# Substitutions in a minibinder against MprA

The target is the transcriptional repressor MprA from Acholeplasmataceae.

Target sequence: MKKYQNLQTLDINLQKFRKNGAYKRYSKELTDADLNVLFCIKFHDDSREKIKLTDIALRLGLTLPAVTHKVNDLEERGLIIKIASNVDKRIINLEMTTEAHKYVDQVIDKYYSPLIKISNYLGEEDTKALNRIIRKINSLGKLK

Starting binder sequence: SDDEDDEDKDFRKKTKLKRKLFRLFKKAVKNGVLSEEDFNKIIYYIYKSGLSVKQLKKLYKKAKKVVDKKIKKRNKKNN

Modelled complex:
């Protein structure tokens, strides 16, 4: 009995969280799928190595074909440039264009505004703990 | 609001024109009138140059005339 009361509490909290607007879609010229790829490029934190398709697929939890399709679309729209690696010409690195940088910089605060509010309220330690807990849950993979 | 931001309109116009240019030069590669290497160089320069809407429009009009003529000439030669 107490086991299910705790599960009900978790379920109710997740339902309230979903309704609180934390994931309200910001969508104007670019979709969330578009922006997720561009943010991977923007936030790539390795000065020695530019981001490539497999890095994006791993980070976003997407298949390589799905990422490839999205990157090709963004390339056609003049938002990404494919650059052959200096180390291995078979490796394709990705950069944002000038227009993509401008647009991303204009929308990033609006896109992250709900999460910025949550992070500021929780403080650094609780935000890190939340990320750790969610990552641990996600390591289970699909539940069905 | 019903009114769009001027920056959003500019972004949309540039994106549309860059897609048209990309597809035009890809067509040129498929029809054998442009090498893949030259395609990559052209796209790189266009995407890095920060061209205005006016400049992209002028570039597209000029490039379309040249590419269409080269494809037409090559198709007749192959007949």
């Amino acid at each position: 009995m107490k086991k299910y009361q705790n599960l009900q509490t978790l379920d109710i909290n997740l339902q309230k969280f979903r309704k609180n607007g934390a994931y309200k879609r910001y969508s104007k010229e670019l979709t969330d799928a578009d922006l997720n790829v561009l943010f991977c490029i923007k936030f790539h934190d390795d000065s020695r190595e530019k981001i490539k398709l497999t890095d994006i697929a791993l980070r976003l939890g997407l298949t390589l074909p799905a990422v490839t399709h999205k990157v090709n679309d963004l390339e056609e729209r003049g938002l990404i440039i494919k650059i052959a690696s200096n180390v291995d010409k078979r490796i394709i690195n990705l950069e944002m264009t000038t227009e993509a940088h401008k647009y991303v910089d204009q929308v990033i605060d609006k896109y992250y505004s709900p999460l910025i509010k949550i992070s500021n309220y929780l403080g650094e330690e609780d935000t890190k703990a939340l990320n750790r807990i969610i990552r641990k849950i996600n390591s289970l993979g699909k539940l069905k | 609001s019903d009114d769009e931001d001027d920056e959003d309109k500019d972004f949309r116009k540039k994106t549309k024109l860059k897609r048209k240019l990309f597809r035009l030069f890809k067509k040129a590669v498929k029809n054998g009138v442009l090498s893949e290497e030259d395609f990559n160089k052209i796209i790189y320069y266009i995407y890095k140059s920060g061209l205005s809407v006016k400049q992209l429009k002028k570039l597209y009009k000029k490039a379309k005339k040249v590419v269409d003529k080269k494809i037409k000439k090559r198709n007749k030669k192959n007949n």

All structures and changes in binding described here are computed predictions, not measurements.

## The aromatic side chains and the start of helix 1

In trial 1, E7K/F11L in the binder's helix 1 scores level with the starting design, which remains the baseline. Binder Glu7 hydrogen-bonds to target Gln106, whereas lysine only rests against it. Binder Phe11 lies against target Glu29, Leu30, Leu79, Glu99 and Tyr103, and the smaller leucine keeps just Leu30 and Tyr103. New contacts elsewhere may offset these losses: binder Asp8, for example, trades its salt bridge with target Lys28 for a hydrogen bond to target Tyr103.

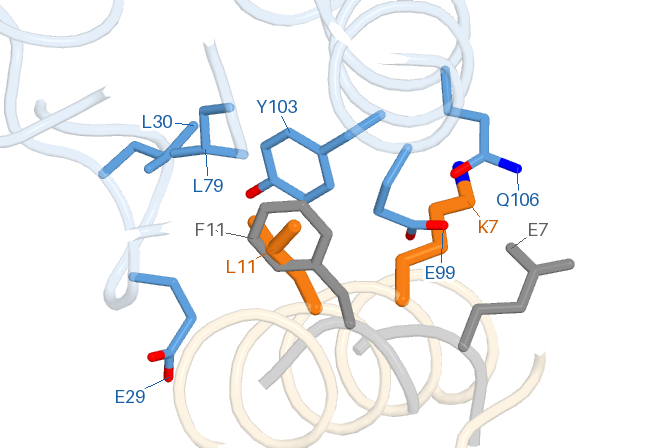
E7K/F11L near target Glu29, Leu30, Leu79, Glu99, Tyr103 and Gln106, with old side chains in gray, new ones in orange and target residues in blue. Each close-up shows one of several predicted models, with close polar atoms joined by dashes; the description keeps to bonds found in a majority of the models.

Trial 2, Y47T in helix 2, scores far below the baseline and yields no reliable binding pose. Binder Tyr47 lies across target Gly78, Ile81 and Thr97 and hydrogen-bonds to the backbone of target Glu75 and Glu76. Threonine also has a hydroxyl, but is probably too short to cover that surface or reach that backbone.

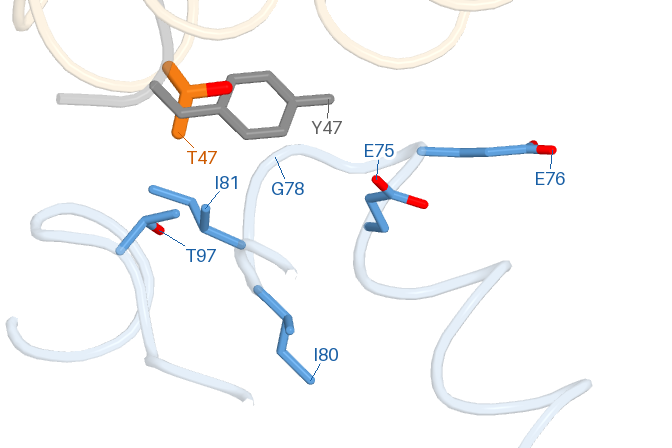
Y47T with target Glu75, Glu76, Gly78, Ile80, Ile81 and Thr97.

With D8H/F22V in trial 3, the modelled interface deteriorates sharply, and the binder cannot be placed with confidence. Histidine removes the charge that pairs binder Asp8 with target Lys28, while valine removes the ring that binder Phe22 lays against target Glu75 and Glu76. Either helix 1 substitution, or both, could be responsible.

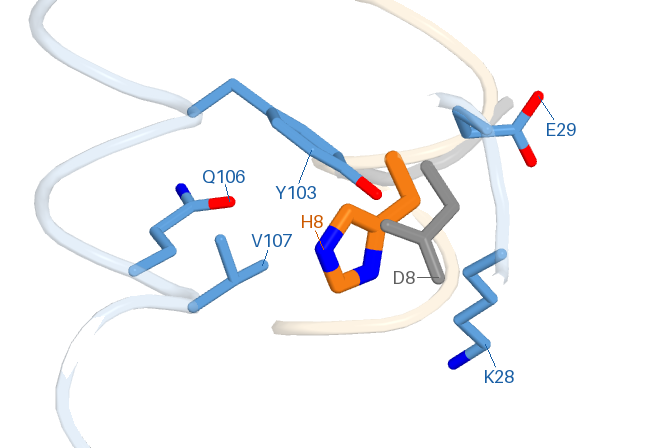
D8H, laid onto the earlier design's pose, with target Lys28, Glu29, Tyr103, Gln106 and Val107.

## Position 15 and the end of helix 2

Trial 4 introduces T15Q in the middle of helix 1 and scores above the baseline. Binder Thr15 simply touches target Arg77. Glutamine keeps that contact, adds a hydrogen bond to Arg77 and extends to target Leu79. The gain plausibly comes from a longer, neutral side chain that can both pack and hydrogen-bond here. The T15Q design becomes the baseline.

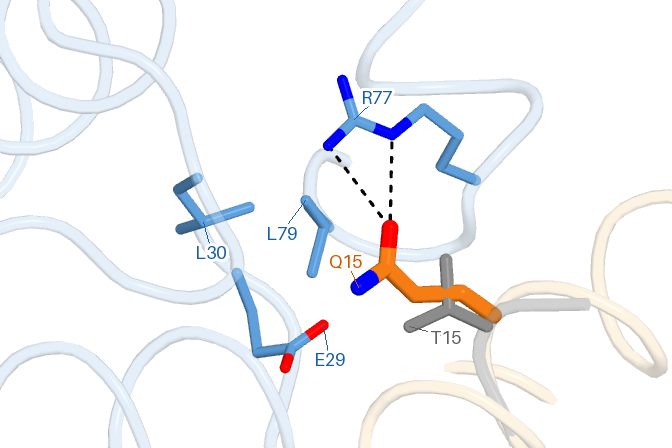
T15Q with target Glu29, Leu30, Arg77 and Leu79.

S49Q, in trial 5, leaves the score essentially unchanged and is not carried forward. Neither serine nor glutamine at this helix 2 position makes a lasting contact with the target, which is consistent with the lack of effect.

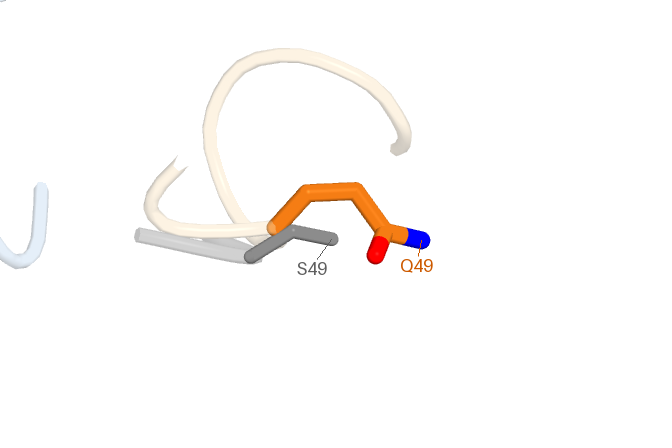
S49Q, with no target residue close enough to be drawn.

Trial 6 tests Y47D, and the modelled interface deteriorates greatly. Aspartate still touches target Ile81 and Thr97, but loses the tyrosine's contact with target Gly78 and its hydrogen bond to the backbone of target Glu75. Together with Y47T, this suggests that binder position 47 needs the reach and broad face of a ring, which neither short polar residue supplies.

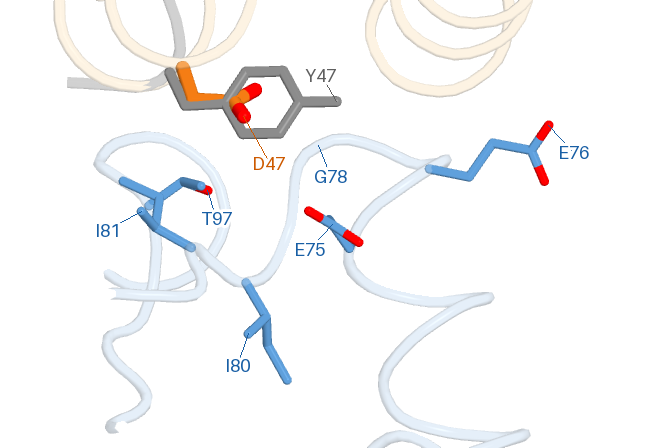
Y47D with target Glu75, Glu76, Gly78, Ile80, Ile81 and Thr97.

## Helix 1 opposite the target's acidic residues

In trial 7, K14V scores far below the baseline. Binder Lys14 both lies against target Glu99 and forms a salt bridge with it, while valine keeps only the nonpolar contact. Binder Lys18 takes up a salt bridge with Glu99, among other small rearrangements, but this evidently does not compensate. The lost charge pair is a likely cause, and valine's low preference for helices may add to the cost.

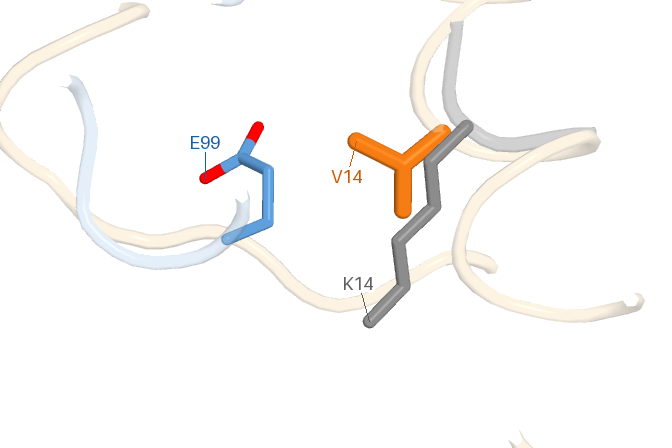
K14V with target Glu99.

The modelled interface deteriorates with R19Q in trial 8. Binder Arg19 forms salt bridges with target Asp73 and Glu76 and lies alongside target Arg77. Glutamine retains only a contact with Glu76, and binder Gln15 also loses touch with target Leu79. Pairing with the acidic residues appears to be worth more than any repulsion between the neighboring arginines.

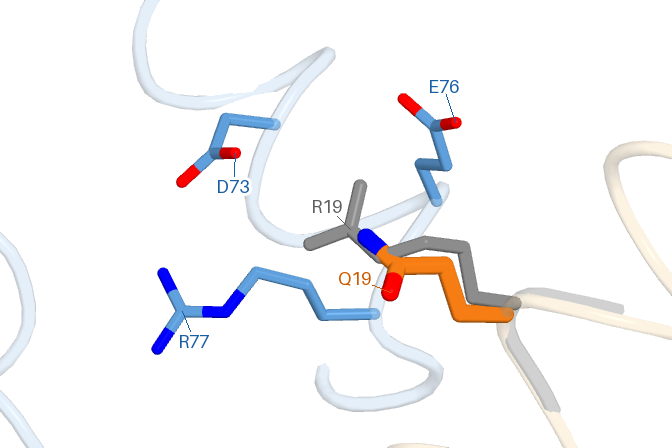
R19Q with target Asp73, Glu76 and Arg77.

F22D, in trial 9, falls far below the baseline, with no dependable pose. The ring of binder Phe22 rests on target Glu75 and Glu76. Aspartate would give up that packing and bring a negative charge toward these glutamates. The result shows that a change at position 22 alone can undo the predicted complex, although it does not establish the cause in trial 3.

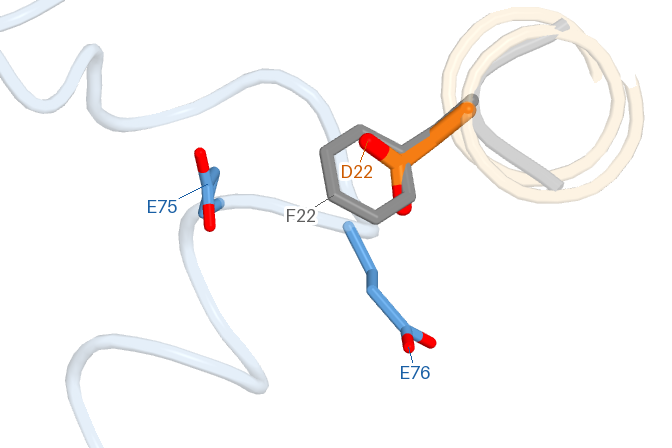
F22D, laid onto the earlier design's pose, with target Glu75 and Glu76.

Trial 10 reverses a charge with R12E and scores far below the baseline. Binder Arg12 forms a salt bridge with Glu29 in a target loop. Glutamate instead puts a like charge next to Glu29, so the drop probably reflects attraction turning into repulsion.

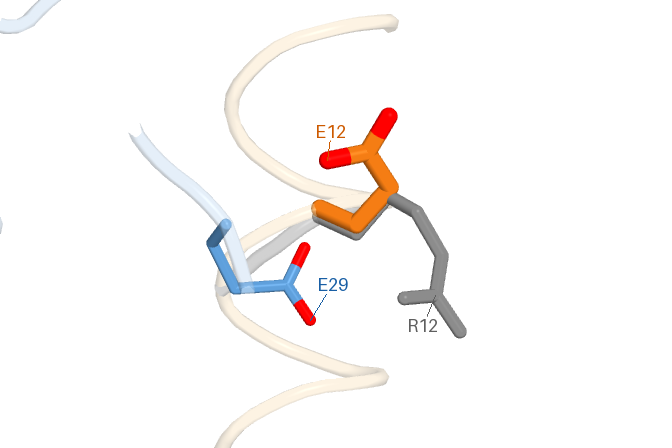
R12E with target Glu29.

## Helix 1 at positions 11, 15 and 23

With F11I/R23K in trial 11, the modelled interface deteriorates markedly. The binder shifts on the target: Ile11 sits against target Glu99, Lys102 and Tyr103, away from the phenylalanine's partners Glu29, Leu30 and Leu79. Binder Lys23 touches target Glu76 without the salt bridge that arginine makes.

New contacts form, but binder Glu4 and Asp5 lose their salt bridges with target Lys110 and Lys28, respectively, and binder Glu7 loses its hydrogen bond to target Gln106. Since leucine is tolerated at position 11 in trial 1, isoleucine's branching near the backbone may fit poorly, though this trial cannot separate the two substitutions.

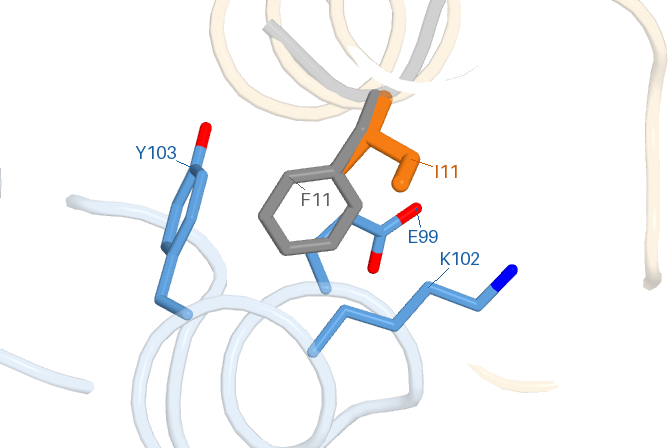
F11I, with the old binder laid onto the new pose, beside target Glu99, Lys102 and Tyr103.

Trial 12, Q15E, scores far below the baseline and gives no trustworthy pose. Glutamate is almost the same shape as binder Gln15 and might be expected to pair with target Arg77. However, the site also borders target Leu30, Leu79 and Glu29, so a partly buried negative charge near another acid may be costly. Without a pose, this explanation remains tentative.

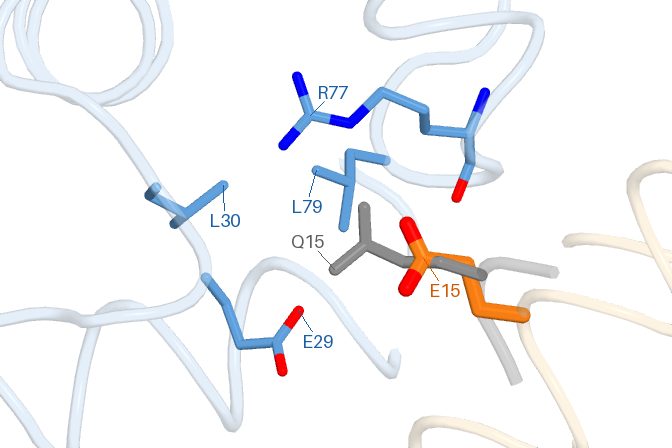
Q15E, laid into view with target Glu29, Leu30, Arg77 and Leu79.

For Q15P in trial 13, the modelled interface again deteriorates severely, and no convincing complex emerges. Proline cannot reproduce the glutamine's hydrogen bond to target Arg77. Threonine supports a pose without that bond, so the larger problem is probably that proline distorts the middle of helix 1, which carries most of the binder's contacts.

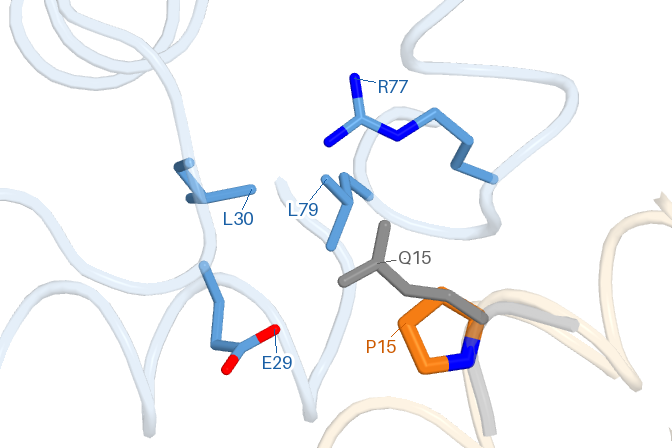
Q15P, laid onto the earlier design's pose, with target Glu29, Leu30, Arg77 and Leu79.

## The periphery and the surfaces around target Gly78

Trial 14, K27R/L51F, scores about the same as the baseline, and neither substitution is kept. Binder position 27 is in helix 1 and position 51 is in a loop. Neither engages the target consistently before or after the change, so the added bulk seems to find nothing to act on.

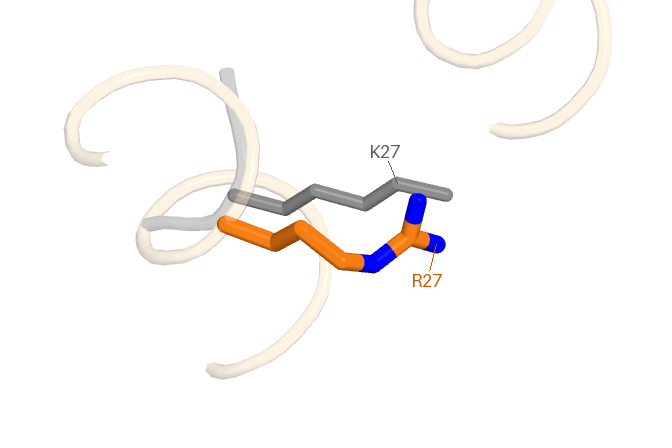
K27R, with no target residue close enough to be drawn.

In trial 15, K18E scores far below the baseline, leaving the binder's placement uncertain. Binder Lys18 rests on target Gly78 and is near enough to target Glu99 to pair with it in the K14V and R19Q variants. A glutamate here would plausibly be repelled by that acidic neighbor.

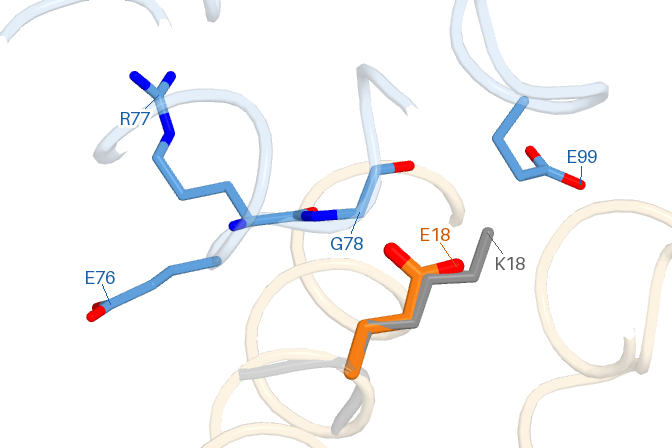
K18E, laid onto the earlier design's pose, with target Glu76, Arg77, Gly78 and Glu99.

The modelled interface deteriorates steeply with F11R/Y44R in trial 16, and no pose is predicted with confidence. Binder Phe11 covers a partly hydrophobic patch that includes target Leu30, Leu79 and Tyr103, while binder Tyr44 in helix 2 lies on target Ile81. Arginine would bring a charge to each of these nonpolar surfaces, but the two contributions cannot be told apart.

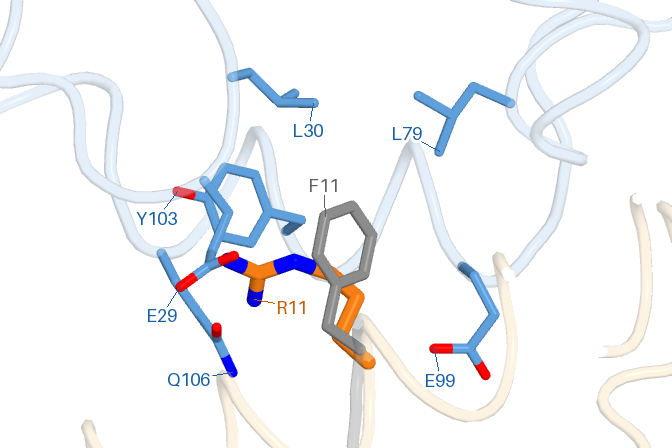
F11R, laid onto the earlier design's pose, with target Glu29, Leu30, Leu79, Glu99, Tyr103 and Gln106.

Trial 17 combines K18Y/R23K and scores above the baseline. Where binder Lys18 touches only target Gly78, tyrosine spreads across target Arg77, Gly78 and Glu99. Glycine has no side chain, which may leave room for a flat ring. Binder Lys23 gives up the arginine's salt bridge and only grazes target Glu76. Binder Glu4 also loses its pairing with target Lys110, and binder Gln15 its contact with target Leu79.

The wider packing at position 18 is a plausible source of the gain, but neither substitution is tested alone. Both are carried forward.

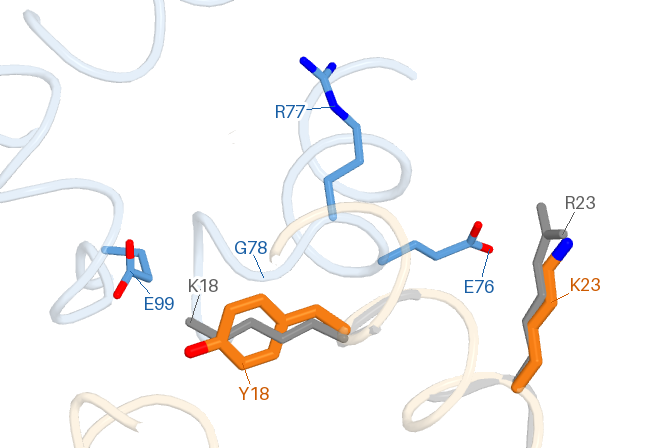
K18Y/R23K with target Glu76, Arg77, Gly78 and Glu99.

## The resulting complex

The best design overall carries T15Q/K18Y/R23K. It scores far above the starting design, and its interface is predicted with confidence.

Final binder sequence: SDDEDDEDKDFRKKQKLYRKLFKLFKKAVKNGVLSEEDFNKIIYYIYKSGLSVKQLKKLYKKAKKVVDKKIKKRNKKNN

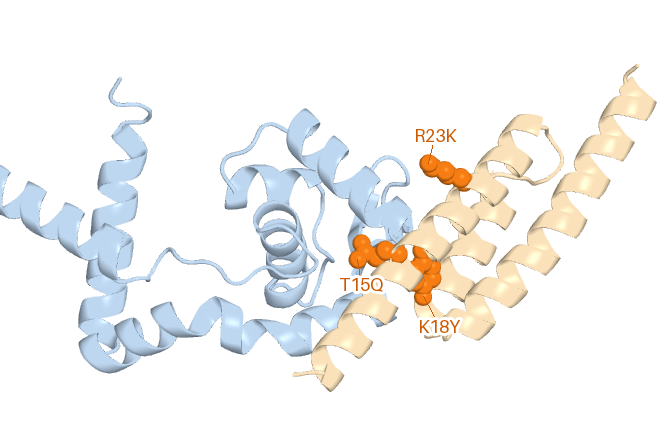
The whole final complex, with the target in pale blue, the binder in pale orange and the side chains that differ from the start as orange spheres.

## What the predictions favor against MprA

The predictions favor broad side chains laid over the target's surface. Binder Tyr47 covers target Gly78, Ile81 and Thr97 and reaches the backbone of Glu75, while binder Phe22 rests on target Glu75 and Glu76. Short replacements fare badly at both positions. Binder position 11 suits phenylalanine against target Leu30, Leu79 and Tyr103, although leucine is tolerated alongside E7K. Tyrosine at binder position 18 is favored in combination with Lys23. Binder Tyr44 and Lys48 add packing on target Ile81, but their individual importance is untested.

Along helix 1, the predictions favor positive charges facing the target's acids: binder Arg12 opposite Glu29, Lys14 opposite Glu99, and Arg19 opposite Asp73 and Glu76. At binder position 15, neutral glutamine, hydrogen-bonded to target Arg77, is the best residue tried.

The changes to avoid are acidic residues at binder positions 12, 15, 18, 22 and 47, loss of the positive charge at 14 or 19, and proline within helix 1. Paired substitutions that put isoleucine or arginine at position 11 also score poorly. Binder positions 27, 49 and 51 lie outside the steady interface, and the changes tried there make little difference to predicted binding.